# A nanobody against a RelE/ParE family toxin

Our target is a RelE/ParE family toxin from a type II toxin-antitoxin system of Alphaproteobacteria, and our sequence may cover just one domain. The site is a largely helical surface with an adjoining strand.

Here is the target: MRLRYRAQALADIDAIQQYLDERSPSGAHSVVRAIYASIQLIAEHPLSYQRTDDPEIRVHAVRRYRYRIFYSVTGDTVEIVHVRHTARRPWAGEQTGGGTA

And here is the starting binder, a 118-residue nanobody: QVQLQESGGGLVQAGGSLRLSCAASGYTSSIYIMGWYRQAPGKEREFVAAIIIFGGTNYADSVKGRFTISRDNAKNTVYLQMNSLKPEDTAVYYCAAGKRLLGGYDYWGQGTQVTVSS

Co-folded model of the target and the binder:
């Protein structure tokens, strides 16, 4: 499978790195490594993870950290669309969306 | 700091192949992206290829299908396999490394000359 990154996905990962570097540079490195490890799993098993409400978009939860990777599969190409933190409030009686801050 | 050392340049006939190496030393755990740029005399330095430390590659359109970037995880070394070389590939090739995915590169090598004769 070919692996491509949407511009927003790269910006998401870069923003995550910046945010975490301000708090713990070693922690930032660990999280970014985990995100890339998950992207490798997606590239190896692109159809193994659940779809979102958008049938063209799938989601993979990053192991050990509260991040999700949103991606699409088109032909032989995996496109990484978004990377979002899953730090949502405990349920509030309203809808939850992927990637609420 | 990170130091980058290129090797593998030289003279080759058109249609031939070369493999460039870039060895990184120092605080390499801070590096997330490595890449190759080239500069021909009288021209601006141009992007050739990049690799994200854990996967994902990107290439300039002019080299797609002919050049392959790869990384040796054990040695902190990136390679540029250059096949089907053309005279217009003649340039000094620079290795670069970045601490961020965006915002440019923080470290540069001294460069290695590649000359493609017809």
């Amino acid at each position: 499978m070919r692996l491509r990154y949407r511009a927003q996905a790269l910006a998401d990962i870069d923003a995550i790195q910046q945010y975490l570097d301000e708090r713990s540079p070693s922690g930032a490195h660990s999280v970014v490594r985990a995100i890339y490890a998950s992207i490798q799993l997606i590239a190896e098993h692109p159809l193994s993870y659940q779809r979102t409400d958008d049938p063209e978009i799938r989601v993979h939860a990053v192991r050990r950290y509260r991040y999700r990777i949103f991606y699409s599969v088109t032909g032989d190409t995996v496109e990484i669309v978004h990377v979002r933190h899953t730090a949502r409030r405990p349920w509030a009686g309203e809808q939850t969306g992927g990637g609420t801050a | 700091q990170v130091q980058l050392q290129e090797s593998g340049g030289g003279l080759v006939q058109a249609g031939g192949s070369l493999r460039l190496s870039c060895a990184a030393s120092g605080y390499t755990s801070s590096i997330y992206i490595m890449g190759w740029y080239r500069q021909a005399p009288g021209k601006e330095r141009e992007f050739v290829a990049a690799i994200i430390i854990f996967g994902g590659t990107n290439y300039a359109d002019s080299v797609k299908g002919r050049f392959t970037i790869s990384r040796d995880n054990a040695k902190n070394t990136v390679y540029l396999q250059m096949n089907s070389l053309k005279p217009e590939d003649t340039a000094v090739y620079y290795c670069a490394a970045g601490k961020r995915l965006l915002g440019g590169y923080d470290y540069w090598g001294q460069g290695t000359q590649v000359t493609v004769s017809s």

We number residues sequentially along each chain, without an antibody numbering scheme. Every structure and every effect on binding comes from computation, not experiment. Each mutant is built on the best design so far, the template, and compared with it.

## CDR1 and CDR3 along the helices

We try lysine in place of Ser29 in CDR1 and isoleucine in place of Leu101 in CDR3; predicted binding rises. The starting nanobody has no reliable placement on the toxin. Now Ile101 rests against the target's Ile13 and Tyr36, a natural setting for a hydrophobic side chain, while Lys29 grazes the target's His29. We cannot divide the credit, and both changes enter the template.

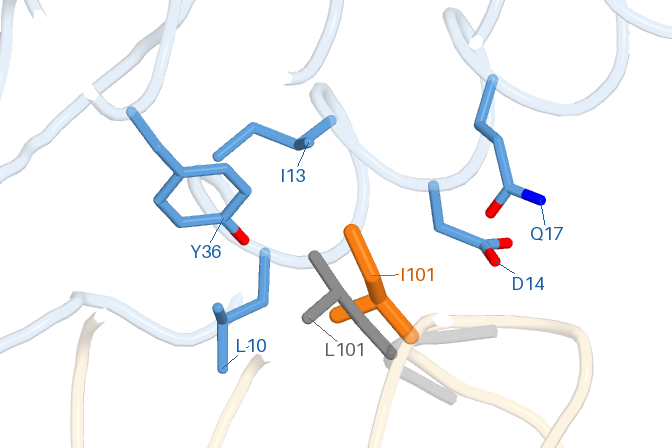
Isoleucine in place of Leu101 near target Ile13 and Tyr36, with the old side chain gray, the new one orange and target residues blue. In every panel, a dashed line is a polar contact in that particular model; the description keeps to bonds found in a majority of the models.

Asparagine in place of Lys99 and phenylalanine in place of Ile101, both in CDR3, are a probable impairment. In the template, Lys99 makes a backbone hydrogen bond to the target's Gln17 and Ile101 meets the target's Ile13 and Tyr36. The mutant has no dependable pose, so we cannot tell which change is responsible. The template stays.

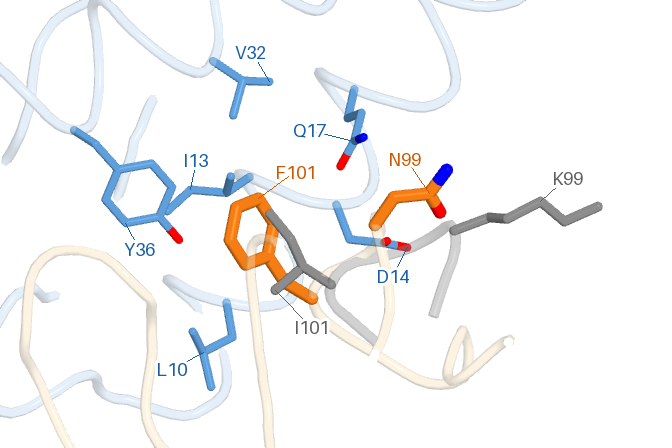
Phenylalanine in place of Ile101 and asparagine in place of Lys99, with target Ile13, Gln17 and Tyr36.

For arginine in place of Tyr32 in CDR1, with phenylalanine in place of Ile101, the model returns greatly improved binding. Tyr32 lay against the target's Gln17, His29 and Val32; arginine keeps the Val32 contact and hydrogen bonds to Gln17, using both its carbon stem and its polar tip. Phe101 lies on the target's Leu10, Ile13 and Asp14, with a backbone hydrogen bond to Asp14.

The whole pose shifts. In CDR2, Ile52 leaves the target's Tyr36, Phe54 leaves its His29 and Arg33, and both reach its Tyr5, where Phe54 adds a backbone hydrogen bond. So phenylalanine at 101 fares differently with different partners. Both changes carry forward.

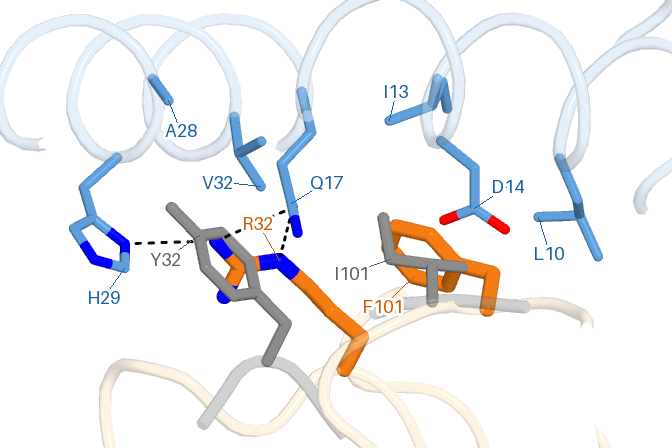
Arginine in place of Tyr32 and phenylalanine in place of Ile101, with target Leu10, Ile13, Asp14, Gln17 and Val32.

As for serine in place of Lys29 and leucine in place of Arg32, the binder is predicted to bind far worse. No clear pose survives. Serine is much shorter than the lysine that rested on the target's His29, and leucine cannot supply arginine's hydrogen bond to the target's Gln17. Either loss could matter.

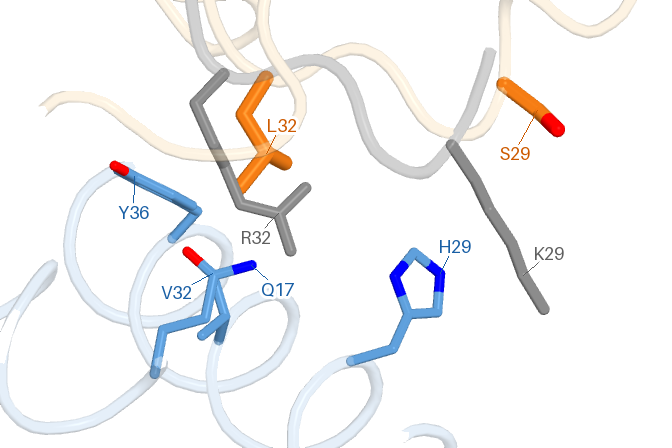
Leucine in place of Arg32 and serine in place of Lys29, with target Gln17, His29 and Val32.

## CDR2 and the neighboring loops

With arginine in place of Ile52 and glycine in place of Phe54, the binder appears to fall far short of the template. Ile52 sat on the target's Tyr5, and Phe54 touched its Tyr5, Ile13, Val32, Tyr36 and Ile39. Glycine strips the ring from this hydrophobic patch while arginine brings a charge beside it, which plausibly explains why the model cannot settle on a pose.

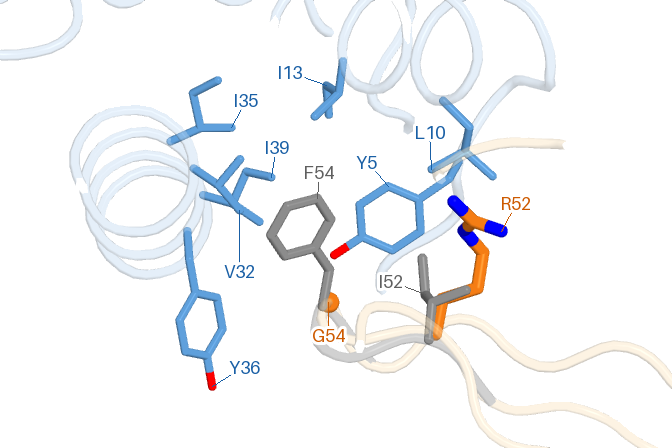
Glycine in place of Phe54 and arginine in place of Ile52, laid onto the template's pose, with target Tyr5, Ile13, Tyr36 and Ile39.

We try histidine in place of Ser30 in CDR1 and phenylalanine in place of Ile53 in CDR2; predicted binding drops sharply. Position 30 has no consistent target contact either way. Ile53 brushed the target's Val32 and Tyr36, whereas Phe53 packs on Val32 alone. These small differences do not explain so large a drop.

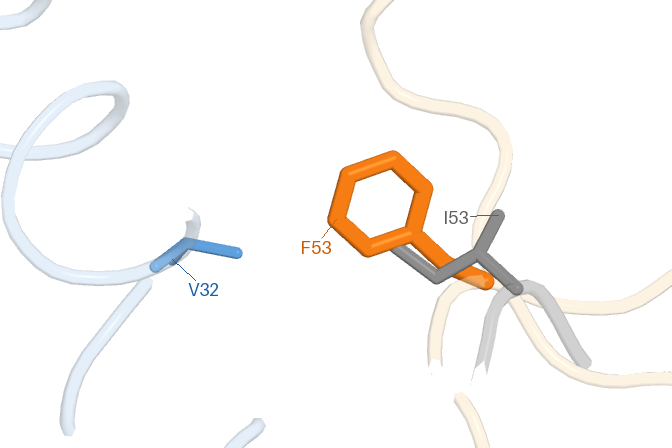
Phenylalanine in place of Ile53, with target Val32.

Asparagine in place of Arg32 and leucine in place of Phe101 are probably a large impairment. Asparagine keeps the hydrogen bond to the target's Gln17 but loses its Val32, and leucine keeps the same partners as phenylalanine. Elsewhere, the binder's Phe54 slips off the target's Tyr5 and Ile39, and Lys99 loses its backbone bond to Gln17. Perhaps the larger side chains help position the neighboring loops.

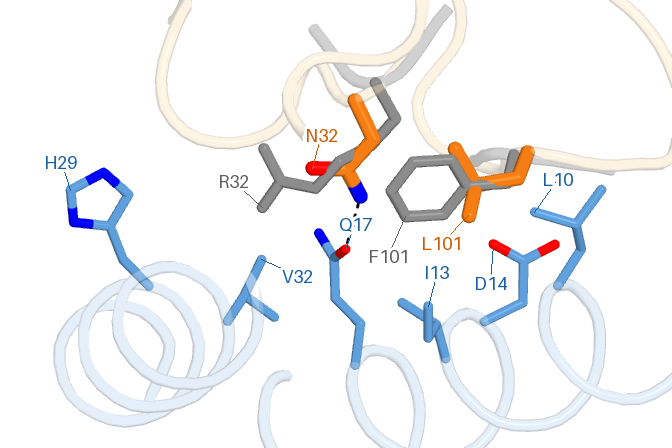
Leucine in place of Phe101 and asparagine in place of Arg32, with target Leu10, Ile13, Asp14, Gln17 and Val32.

For leucine in place of Arg32 and aspartate in place of Phe54, the model returns severely impaired binding. The binder's placement becomes uncertain. Leucine cannot hydrogen bond to the target's Gln17 through its side chain, and aspartate offers a charge to the hydrophobic patch that Phe54 covered, where shedding water would likely be costly.

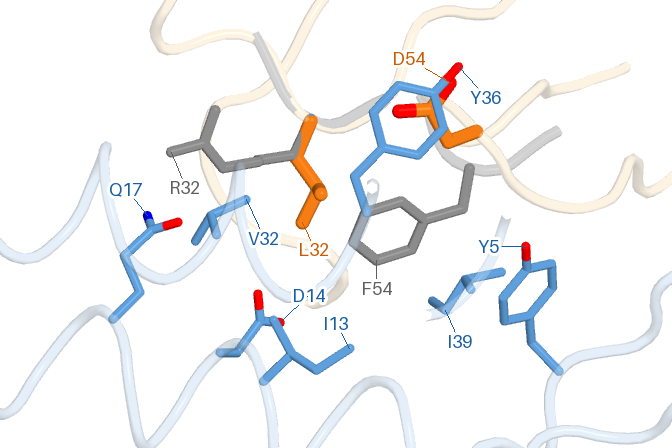
Aspartate in place of Phe54 and leucine in place of Arg32, laid onto the template's pose, with target Tyr5, Gln17, Val32 and Tyr36.

As for aspartate in place of Gly55 in CDR2 and proline in place of Arg100 in CDR3, expected binding ends up much weaker. Gly55 had no lasting target contact, while Arg100 lay against the target's Asp14. The mutant finds no reliable pose. Proline removes a positive charge beside that acid, and either change could distort its loop.

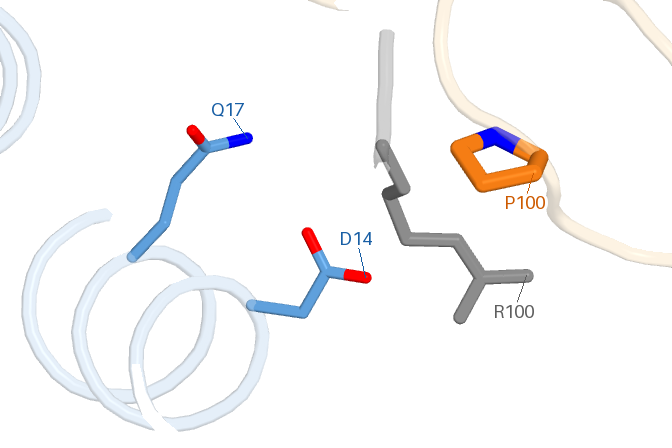
Proline in place of Arg100, laid onto the template's pose, with target Asp14 and Gln17.

With phenylalanine in place of both Arg32 and Ile52, the binder appears to underperform the template badly. Again we have no trustworthy pose. A ring at 32 cannot reproduce arginine's hydrogen bond to the target's Gln17, and one at 52 may be too bulky where isoleucine met the target's Tyr5.

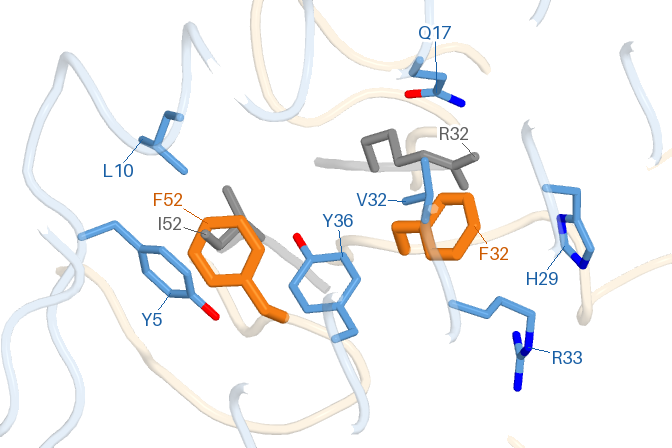
Phenylalanine in place of Arg32 and Ile52, with target Tyr5, Gln17 and Val32.

## The contacts of CDR3 and CDR2

We try tyrosine in place of Arg100 and lysine in place of Leu102; modelled binding falls steeply. Arg100 lay beside the target's Asp14, and Leu102 rested on its Leu10 and Ala11, with a backbone hydrogen bond to Asp14. The pose is no longer defined. Moving the positive charge from an acidic neighbor to a nonpolar one probably suits neither position.

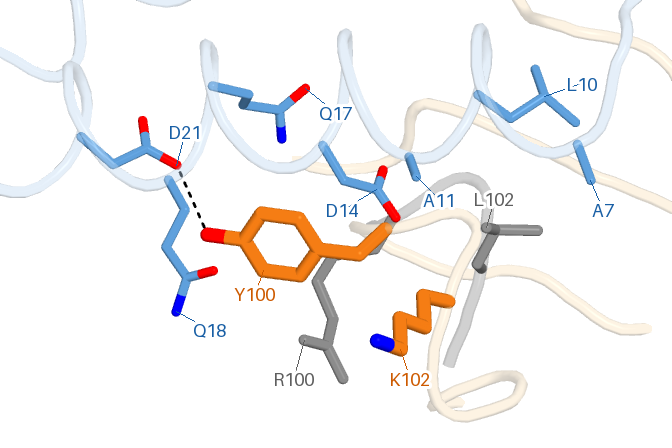
Tyrosine in place of Arg100 and lysine in place of Leu102, with target Leu10, Ala11 and Asp14.

Tyrosine in place of Ile53 and alanine in place of Gly56, both in CDR2, are a probable improvement. Where isoleucine only skimmed the target's Val32 and Tyr36, tyrosine packs against both. Alanine's methyl group turns a glancing contact with the target's Tyr5 into real packing. The binder's Phe54 loses its backbone bond to Tyr5 but reaches the target's Leu10, and Lys29 gains a backbone bond to the target's His29. A closer fit is the likely reason, though neither change is tested alone. This mutant becomes the template.

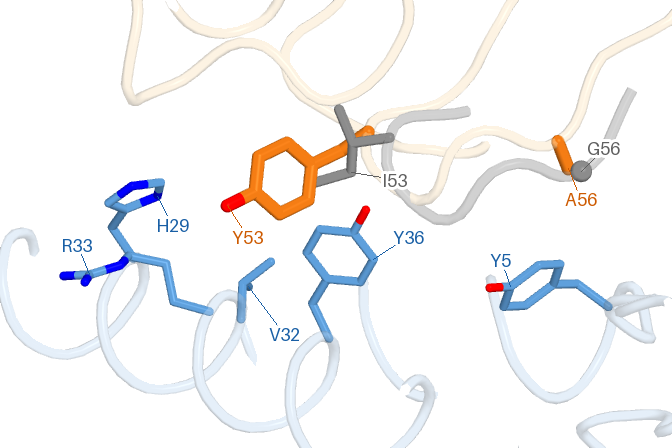
Tyrosine in place of Ile53 and alanine in place of Gly56, with target Tyr5, Val32 and Tyr36.

## The surface around the target's Gln17 and Val32

For leucine in place of Lys29 and phenylalanine in place of Arg32, the model returns far poorer binding. In this template both original residues hydrogen bond to the target's His29, Lys29 through a backbone bond, and Arg32 also bonds to the target's Gln17. The mutant has no settled pose, suggesting that two hydrophobic side chains serve this polar edge poorly.

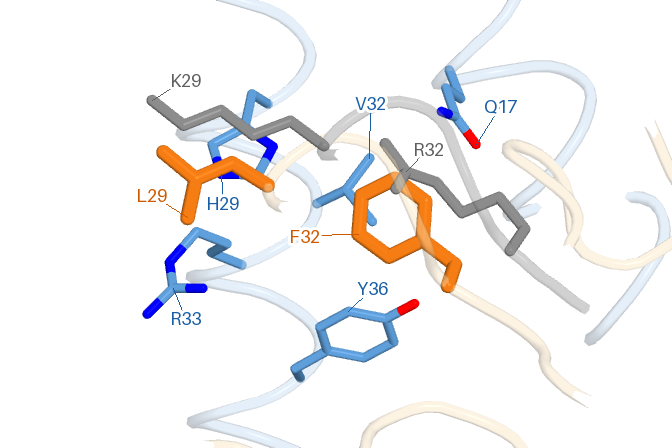
Phenylalanine in place of Arg32 and leucine in place of Lys29, with target Gln17, His29 and Val32.

As for leucine in place of Tyr53 and tyrosine in place of Phe101, predicted binding ends up much worse. The model cannot place this binder with confidence. Leucine offers less surface to the target's Val32 and Tyr36, and the added hydroxyl at 101 may be hard to accommodate near the target's Leu10 and Ile13.

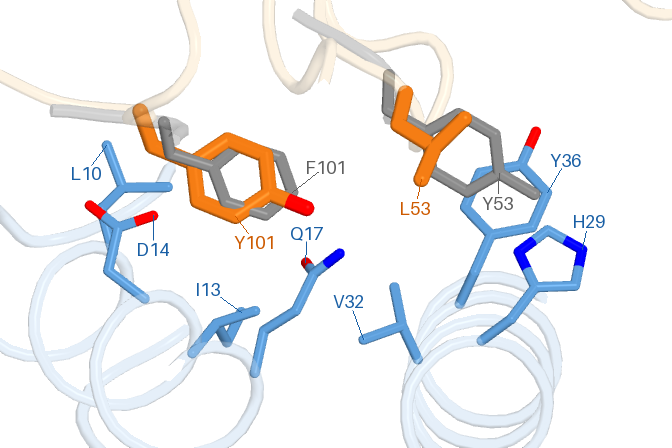
Tyrosine in place of Phe101 and leucine in place of Tyr53, with target Leu10, Ile13, Val32 and Tyr36.

With arginine in place of Lys99 and threonine in place of Arg100, the binder appears to trail the template by a wide margin. Position 99 keeps its backbone hydrogen bond to the target's Gln17. Arg100, however, touched the target's Asp14 and Gln18 and formed a salt bridge with its Asp21, while short, neutral threonine reaches only Asp14. That lost reach and charge are the likelier cause.

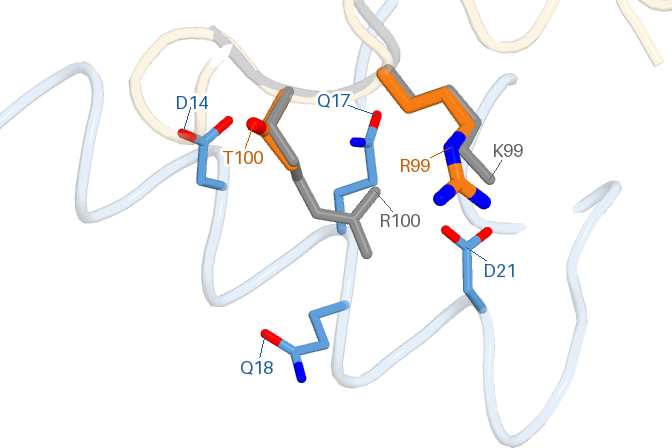
Threonine in place of Arg100 and arginine in place of Lys99, with target Asp14, Gln17, Gln18 and Asp21.

We try serine in place of Lys29 and leucine in place of Tyr53; computed binding drops a long way. Serine loses the backbone bond to the target's His29 and scarcely touches it. Leucine leaves the target's Val32 and only brushes its Tyr36. The binder's Arg32 also stops packing on Gln17, and Phe54 on Leu10, so the smaller side chains seem to loosen the wider interface.

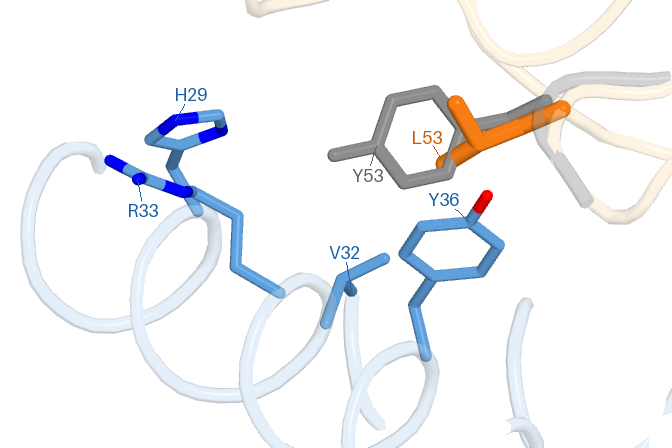
Leucine in place of Tyr53, with target Val32 and Tyr36.

Leucine in place of Arg32 and isoleucine in place of Tyr53 are probably a severe impairment. No convincing pose emerges. Position 32 gives up the side chain that bonded to the target's Gln17 and His29, and position 53 returns to a residue that earlier only skimmed the target's Val32 and Tyr36. Both losses may contribute.

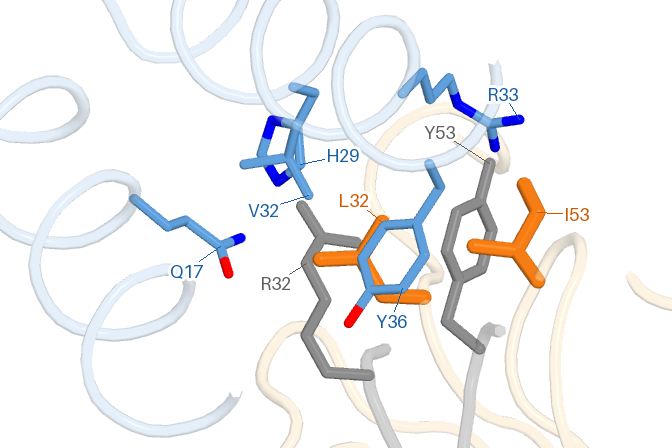
Isoleucine in place of Tyr53 and leucine in place of Arg32, with target Gln17, His29, Val32 and Tyr36.

For histidine in place of Tyr53 and arginine in place of Leu102, the model returns heavily impaired binding. The pose is unresolved. Histidine presents a smaller, more polar ring to the target's Val32 and Tyr36. Arginine, like lysine before it, puts a charge where leucine met the target's Leu10 and Ala11, probably a poor match.

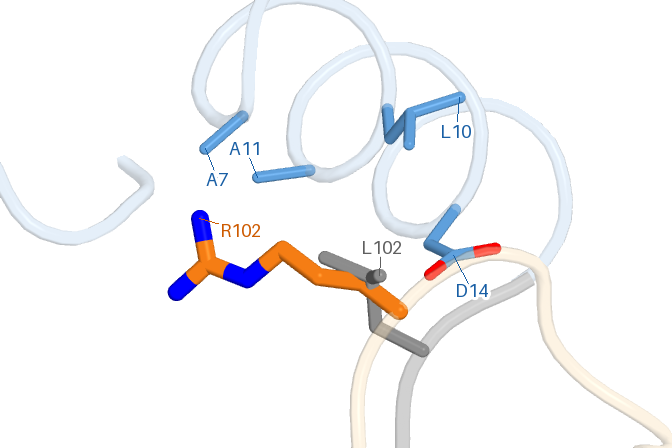
Arginine in place of Leu102, with target Ala7, Leu10, Ala11 and Asp14.

As for asparagine in place of both Arg32 and Phe101, the binder is expected to bind far worse. It has no reliable placement. Asparagine lacks arginine's reach across the target's Gln17, His29 and Val32, and a small amide is probably poor cover for the target's Leu10 and Ile13.

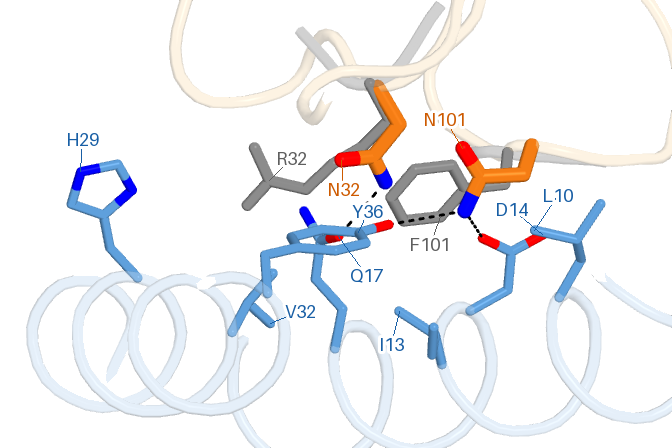
Asparagine in place of Phe101 and Arg32, with target Leu10, Ile13, Gln17 and Val32.

## The whole interface

The best design is the template carrying Lys29, Arg32, Tyr53, Ala56 and Phe101. Its interface is modelled with confidence, and it is predicted to bind far better than the starting nanobody.

Its sequence is: QVQLQESGGGLVQAGGSLRLSCAASGYTKSIRIMGWYRQAPGKEREFVAAIIYFGATNYADSVKGRFTISRDNAKNTVYLQMNSLKPEDTAVYYCAAGKRFLGGYDYWGQGTQVTVSS

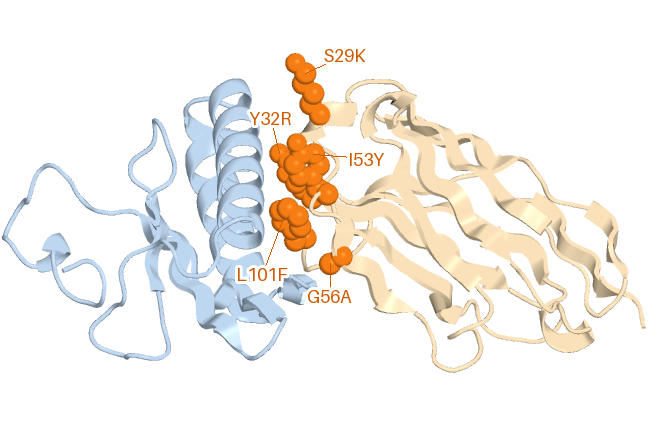
The whole final complex, with the target pale blue, the binder pale orange and the side chains that differ from the start as orange spheres.

So what does this toxin want? Every mutant pairs two changes, so our reading of any one position is an inference. The predictions favor a hydrophobic center, with the binder's Phe54 spanning the target's Tyr5, Leu10, Ile13, Val32, Tyr36 and Ile39. Around it, they favor Ile52 and a small Ala56 against Tyr5, Tyr53 against Val32 and Tyr36, Phe101 on Leu10 and Ile13, and Leu102 on Leu10 and Ala11.

At the polar edge, they favor long, basic side chains: the binder's Lys29 at the target's His29, Arg32 bonding to Gln17 and His29, and Arg100 pairing with Asp21. Backbone hydrogen bonds tie the binder's Lys99 to Gln17, and Phe101 and Leu102 to Asp14.

They disfavor charges at binder positions 52, 54 and 102, smaller side chains at 53 and 54, and short or hydrophobic replacements at 29, 32 and 100. Even swapping one ring for a similar one deserves caution, since the mutants with phenylalanine at 53 and tyrosine at 101 both fare poorly in the model.